Researcher: The target is DNA ligase from Actinomycetes bacterium, possibly a single domain of it: MTEDKPAHEGEQLFTGLTFVLTGTLVDMTRADATALIEALGGKVSGSVSKKTSYVVAGAEAGSKLEKARQLGVAILTEDQFKELAKK

The starting nanobody, numbered sequentially like the target, is: QVQLVESGGGLVQAGGSLRLSCAASGSIFSIELMGWYRQAPGKERELVAAIQLRRRSRYYADSVKGRFTISRDNAKNTVYLQMNSLKPEDTAVYYCAAFDWLLFRMYWGQGTQVTVSS

Structure prediction before any mutation:
Amino acid sequence: MTEDKPAHEGEQLFTGLTFVLTGTLVDMTRADATALIEALGGKVSGSVSKKTSYVVAGAEAGSKLEKARQLGVAILTEDQFKELAKK
Amino acid sequence: QVQLVESGGGLVQAGGSLRLSCAASGSIFSIELMGWYRQAPGKERELVAAIQLRRRSRYYADSVKGRFTISRDNAKNTVYLQMNSLKPEDTAVYYCAAFDWLLFRMYWGQGTQVTVSS
Repeated sequence: MTEDKPAHEGEQLFTGLTFVLTGTLVDMTRADATALIEALGGKVSGSVSKKTSYVVAGAEAGSKLEKARQLGVAILTEDQFKELAKK
Repeated sequence: QVQLVESGGGLVQAGGSLRLSCAASGSIFSIELMGWYRQAPGKERELVAAIQLRRRSRYYADSVKGRFTISRDNAKNTVYLQMNSLKPEDTAVYYCAAFDWLLFRMYWGQGTQVTVSS
């Protein structure tokens, strides 16, 4: 068994980032998207604030999308979120 | 399709140790992230530890840092969670998860119970 101890915790892709999910995603549930974001070091919040890094907007996104526009928070489509997660 | 099979759960006294295993099988070549999540009764599921297989980076929840270690057997597509200094608060069902970058899809195991008695 090979042990991989020297990995750097600070190399997680979403460290320090907070996401809000709204609407319905095509390729995964919001629960699975939350799990993925967390595994990459990010956090998911239930509400949009000025501290929110991204809003990921699926189909039929509602008031959280409008709040993001009002606060100037970056909005990602599902495809844009996928590209961000692949970096 | 990917199947994940967890093992290693059980009953242990506080201060004890357990080692969880998660064996991945099936169409696994595009699995690049695996992790452990846990859910206690009445609580939301929470991330415990994750490992990015290609980048070899690891992430731990603050509540388990220094006590839990995630590792991988490169030859067997198996991920382990070594859990030391266990506390009653660690009592939960532990789920293995794997993420397929090609299909952009999350896979889950059935879960294994860990019970830590005082």

Modeller: All structures and binding effects here are predictions from modelled interfaces, and none is measured.

Researcher: What does F104Q, in the binder's CDR3, do?

Modeller: It is predicted to be strongly deleterious. Binder F104 rests against target M28, L36, F81, K82 and A85, a largely hydrophobic patch. With glutamine there, no reliable binding arrangement emerges. A polar amide probably cannot replace the ring's broad nonpolar surface. The starting design stays as the template, the best so far, on which the next candidate is built.

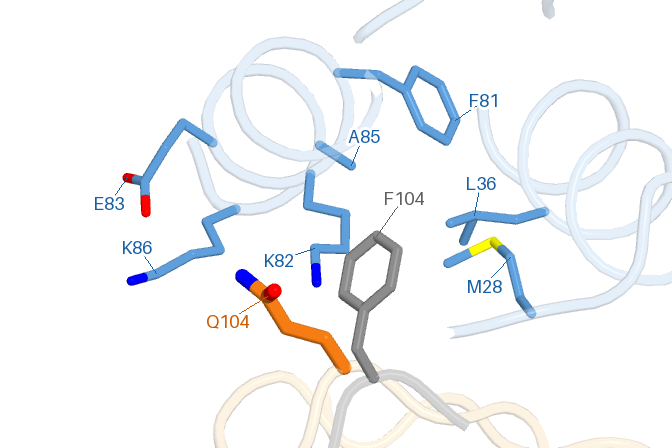
F104Q near target M28, L36 and F81, with the old side chain gray, the new one orange and target residues blue. Throughout, dashed lines are the polar contacts of just the one model drawn; the text follows the consensus of the predictions, so the two can differ.

Researcher: How about R58T in CDR2?

Modeller: That candidate outperforms the template in silico. The arginine only grazes target Q12, whereas binder T58 hydrogen-bonds to it through its backbone. The benefit is therefore probably indirect, with the shorter, branched side chain helping the main chain settle against the target's loop. R58T enters the template.

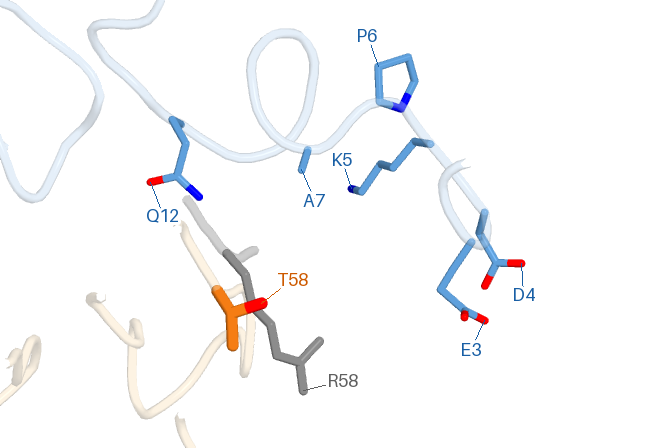
R58T with target P6, A7 and Q12.

Researcher: What happens with L33V in CDR1, plus F99I, W101F and F104P in CDR3?

Modeller: The combination underperforms badly in silico. In the template, binder L33 lies against target A39 and L40, F99 against M28 and L36, W101 against A85 and K86, and F104 fills its patch. The candidate cannot be placed with confidence. Every mutation shrinks a contacting side chain, and proline also constrains the backbone, so blame cannot be assigned to any one.

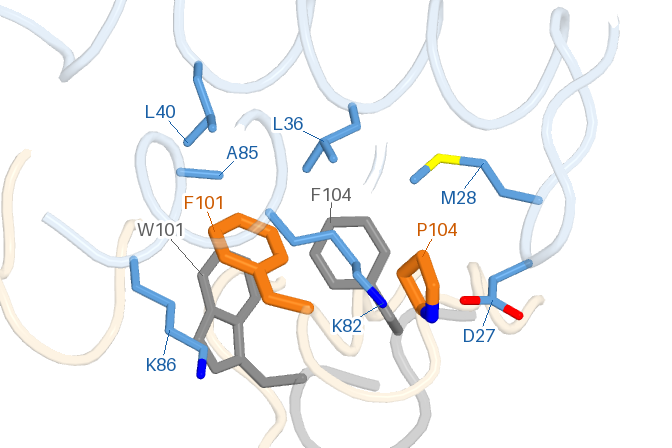
F104P and W101F with target M28, L36, A85 and K86.

Researcher: And Y59S, F104D, R105N and M106N together?

Modeller: The predicted effect is strongly deleterious. Binder D104 forms a salt bridge with target K82, but gives up the ring's packing and sits near the like-charged target D27. Binder N106 keeps target D32 while losing A35 and L36. Binder S59 trades contact with target G41 for a hydrogen bond to the A39 backbone, and position 105 makes no lasting contact either way. The new polar bonds apparently cannot repay the lost hydrophobic burial.

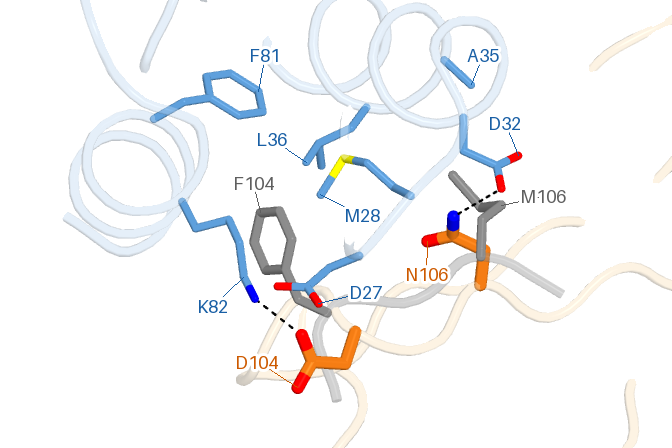
F104D and M106N with target D27, D32, L36 and K82.

Researcher: What about W101Y alone?

Modeller: It is predicted to be neutral. The tryptophan leans on target A85 and K86, while tyrosine merely brushes K86. Elsewhere, binder M106 loses target L36 and binder N74 gains a hydrogen bond to target D4. Tryptophan's full bulk seems dispensable here, but the template keeps it for now.

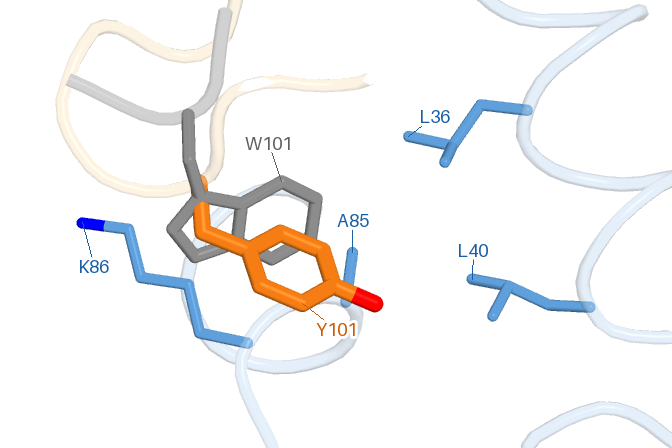
W101Y with target A85 and K86.

Researcher: How does L33V fare alongside S57D in CDR2?

Modeller: This pair underperforms in silico. Valine, a carbon shorter than leucine, hardly reaches target A39 and L40, and binder M106 loses target A35 and L36. Binder S57 only skims target Q12, and aspartate remains loosely placed near H8, E11 and Q12. Looser packing or an acid near target E11 could be responsible, and new contacts with target E3 and P6 evidently fail to compensate.

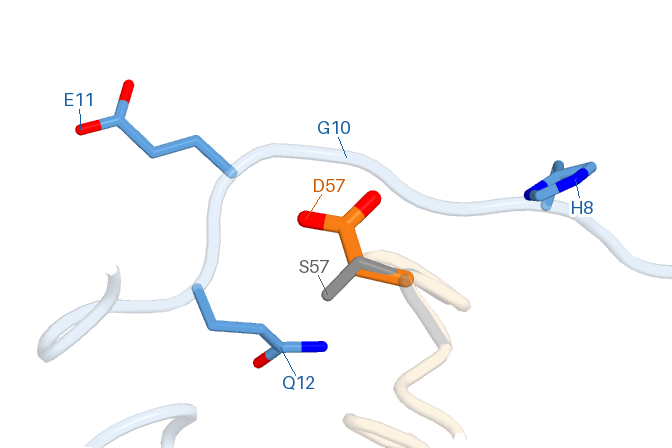
S57D near target H8, E11 and Q12, with the old binder overlaid on the new pose.

Researcher: What does F104I do?

Modeller: The prediction is strongly deleterious. The phenylalanine's contacts, from target M28 across to A85, give way to a complex too uncertain to interpret. Isoleucine is hydrophobic, so that property alone is insufficient. The patch probably needs the reach and flat face of an aromatic ring.

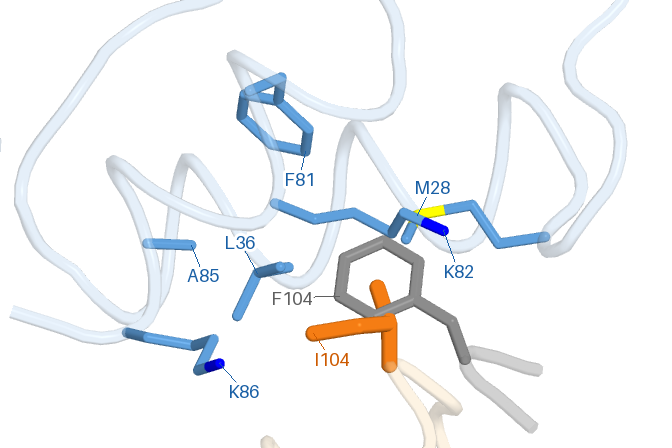
F104I with target M28, L36, F81 and A85.

Researcher: Suppose the mutations are R55Q, Y59N, F104Q and M106N.

Modeller: That candidate falls far below the template in silico and has no dependable pose. Binder R55 is only lightly touching target K87 in the template, but Y59 covers Q12 and G41, and M106 covers D32, A35 and L36. F104Q is enough by itself to produce such a result, so we learn little about the others.

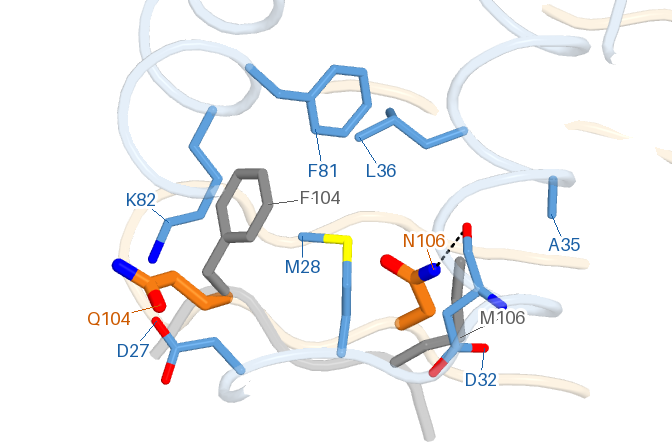
F104Q and M106N with target M28, D32, A35 and L36.

Researcher: What about A50S with R55G, both in CDR2?

Modeller: They are predicted to be highly deleterious, leaving the binder's placement unresolved. Binder A50 sits against target A39, where serine would bring a hydroxyl onto a nonpolar surface. Glycine removes the arginine's faint contact with target K87 and may loosen the loop. Either could matter, and this candidate does not separate them.

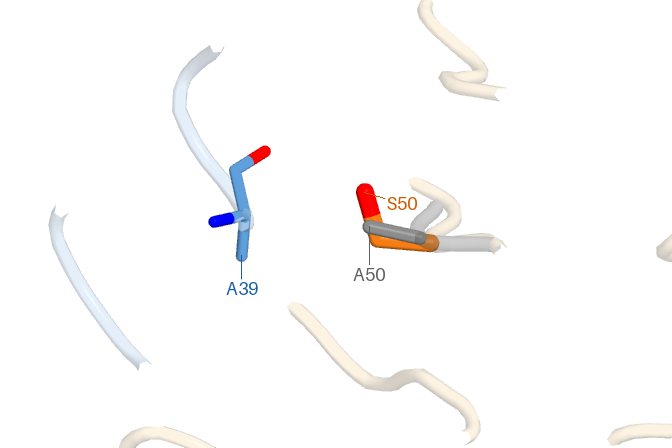
A50S beside target A39, with the candidate overlaid on the earlier design's pose.

Researcher: And L33N, S57G, Y59P and F99L?

Modeller: The set underperforms by a wide margin in silico. Binder N33 barely reaches target A39 and L40, and L99 keeps L36 but loses M28. Binder P59 shifts from target G41 to A39, while G57, like serine, just grazes Q12. The hydrogen bonds from binder Q52 and T58 to target Q12 disappear. A new salt bridge between binder R45 and target D32 seems small recompense for such widespread loosening.

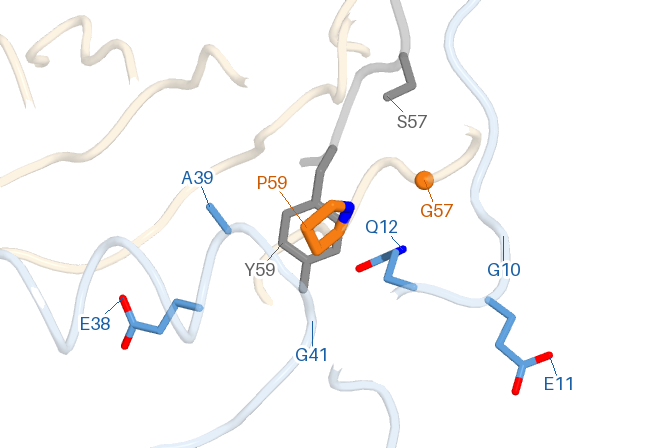
Y59P and S57G with target Q12, A39 and G41.

Researcher: What does S57T do by itself?

Modeller: It is neutral in the predictions. Serine lightly touches target Q12, and threonine is similarly tentative with H8 and Q12. The extra methyl group makes no firm contact, and the template is unchanged.

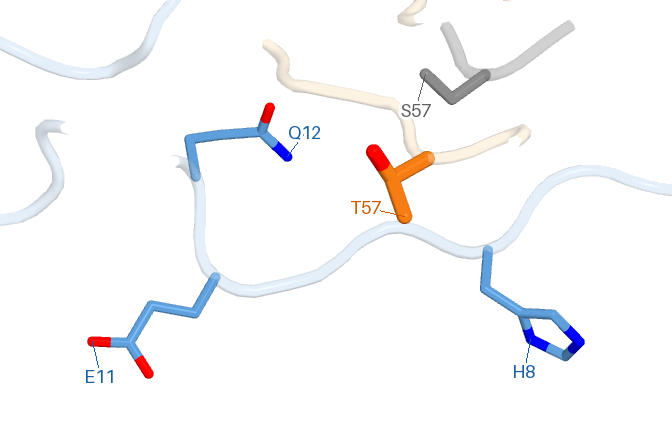
S57T with target H8, E11 and Q12.

Researcher: How about S57I with W101F?

Modeller: This pair is predicted to be beneficial, and both join the template. Binder I57 settles against target G10, where serine had only a glancing contact with Q12. Binder F101 keeps target K86 but lets go of A85. In addition, binder R56 hydrogen-bonds to the target K5 backbone, and F104 reaches K86. A larger nonpolar side chain at 57 may steady CDR2 against the target's loop, though neither mutation appears alone.

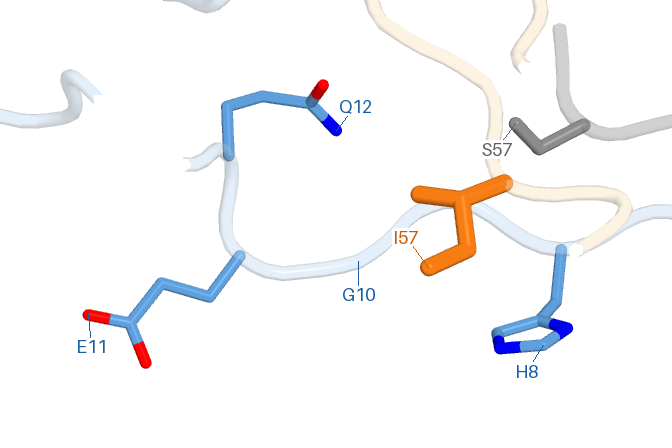
S57I with target H8, G10 and Q12.

Researcher: What is the effect of F104W?

Modeller: The predicted effect is neutral. Tryptophan retains target M28, L36, K82, A85 and K86, though not F81. Binder F101 gains target L36 as M106 loses it, and a hydrogen bond to target D32 passes from binder W108 to the M106 backbone. These look like even trades, consistent with a patch that accepts either large aromatic ring. The template keeps F104.

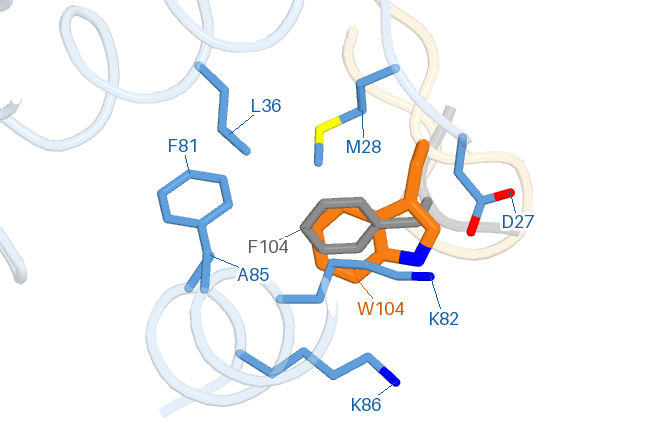
F104W with target M28, L36, F81 and K86.

Researcher: And R56G in CDR2?

Modeller: It underperforms the template in silico. Binder R56 lies along target K5 and A7, hydrogen-bonds to the K5 backbone and pairs its own backbone with that of H8. Glycine leaves only a faint touch on H8, and binder N74 loses target D4. Releasing the target's N-terminal stretch with nothing in return probably explains the drop.

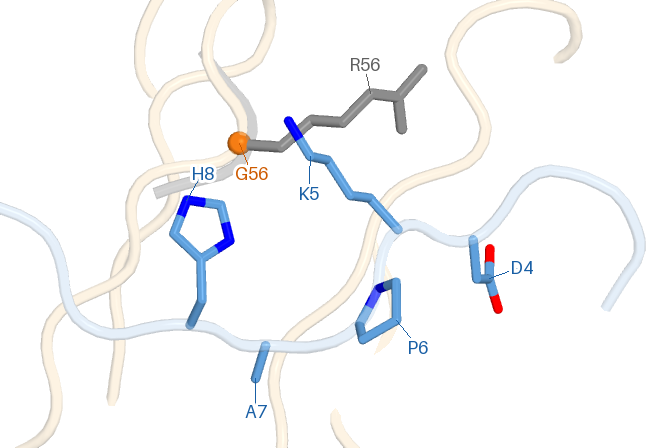
R56G with target K5, A7 and H8.

Researcher: What about I57P?

Modeller: Proline is predicted to be deleterious. It extends the isoleucine's contact with target G10 to E11 and Q12, but neighbouring binder R56 loses target A7 and its hydrogen bonds to K5 and H8. The rigid ring probably reshapes the backbone, so a local gain costs more next door.

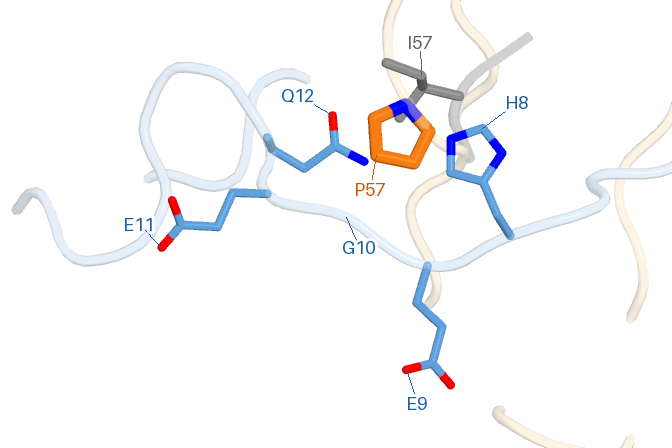
I57P with target H8, G10, E11 and Q12.

Researcher: How do E32D in CDR1, Q52R, R56G and F104W fare together?

Modeller: They outperform the template in silico, and all are carried forward. Binder R52 replaces glutamine's hydrogen bond to target Q12 with packing against Q12 and L40. Binder W104 covers its patch as before, F101 gains target L36, I57 meets Q12, and R55 hydrogen-bonds to the target K87 backbone. Binder position 32 has no persistent contact before or after.

Against that, binder G56 lets go of the target's N-terminal stretch, T58 loses its bonds to target H8 and Q12, and K65 loses a salt bridge to target E9. Since R56G alone is deleterious and F104W neutral, arginine's long reach at 52 is a plausible contributor. It is not isolated, however, and the mutations may depend on one another.

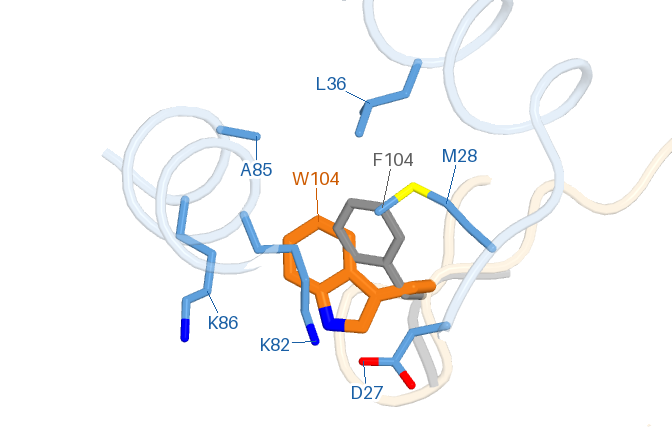
F104W near target M28, L36 and K86, with the old binder overlaid on the new pose.

Researcher: What happens with I57T and F99T?

Modeller: The prediction is strongly deleterious. Binder T57 swaps packing against target Q12 for a backbone hydrogen bond, and T99 scarcely reaches target L36, which phenylalanine covers. Binder R52 also loses target Q12, and M106 its bond to target D32, although F101 regains K86. Shrinking these hydrophobic side chains likely loosens both loops, in unknown proportions.

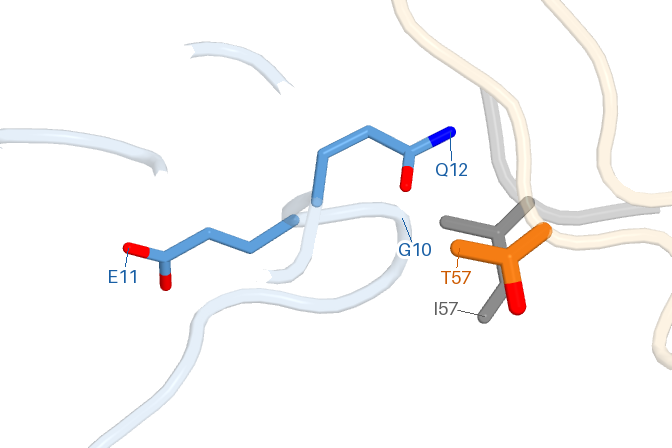
I57T with target G10, E11 and Q12.

Researcher: And F101Y, W104H, R105E and M106H?

Modeller: That candidate underperforms severely in silico, with no trustworthy complex. In the template, binder F101 and W104 share target L36, M106 lies against target D32 and A35, and R105 grazes that aspartate. Histidines are more polar than the residues they replace, and glutamate could repel target D32, but the individual effects are unknown.

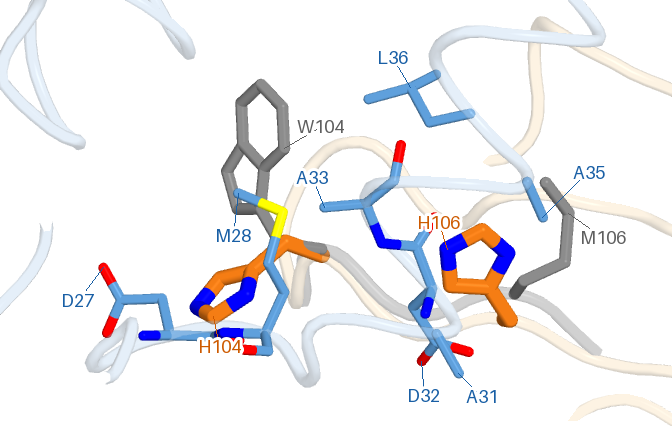
W104H and M106H near target M28, D32 and L36, with the candidate overlaid on the earlier design's pose.

Researcher: Which design is best overall?

Modeller: The one carrying E32D, Q52R, R56G, S57I, R58T, W101F and F104W. It far outperforms the start in silico, and its interface is predicted with confidence: QVQLVESGGGLVQAGGSLRLSCAASGSIFSIDLMGWYRQAPGKERELVAAIRLRRGITYYADSVKGRFTISRDNAKNTVYLQMNSLKPEDTAVYYCAAFDFLLWRMYWGQGTQVTVSS

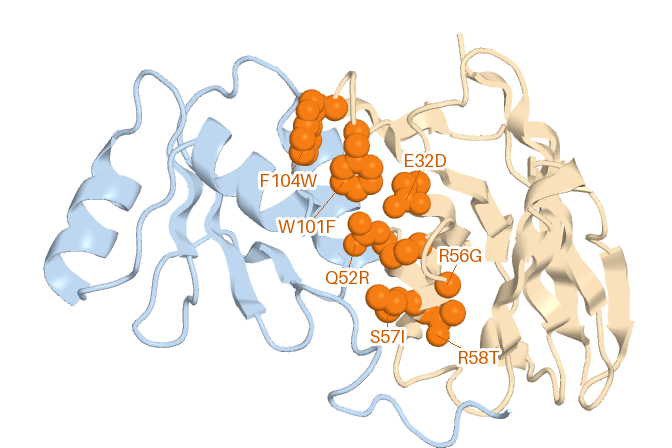
The whole final complex, with the target pale blue, the binder pale orange and side chains that differ from the start as orange spheres.

Researcher: So what does this target want from a binder?

Modeller: The predictions favor broad hydrophobic coverage of its helices. The clearest preference is for phenylalanine or tryptophan at binder 104, against target M28, L36, K82 and A85. Binder F99 and an aromatic ring at 101 add cover around target L36. Binder L33, A50 and M106, with framework Y37, L47 and W108, line the helical face from target D32 to L40, although their individual roles are not isolated.

Around target Q12, the favored design combines binder R52, I57 and Y59, while R55 reaches the target K87 backbone. Threonine is preferred to arginine at binder 58, and glycine at 56 is favored only with its accompanying mutations.

The predictions argue against glutamine or isoleucine at binder 104 and proline at 57. They also disfavor combinations that make the hydrophobic contact residues smaller or more polar, even when a new hydrogen bond or salt bridge appears in exchange.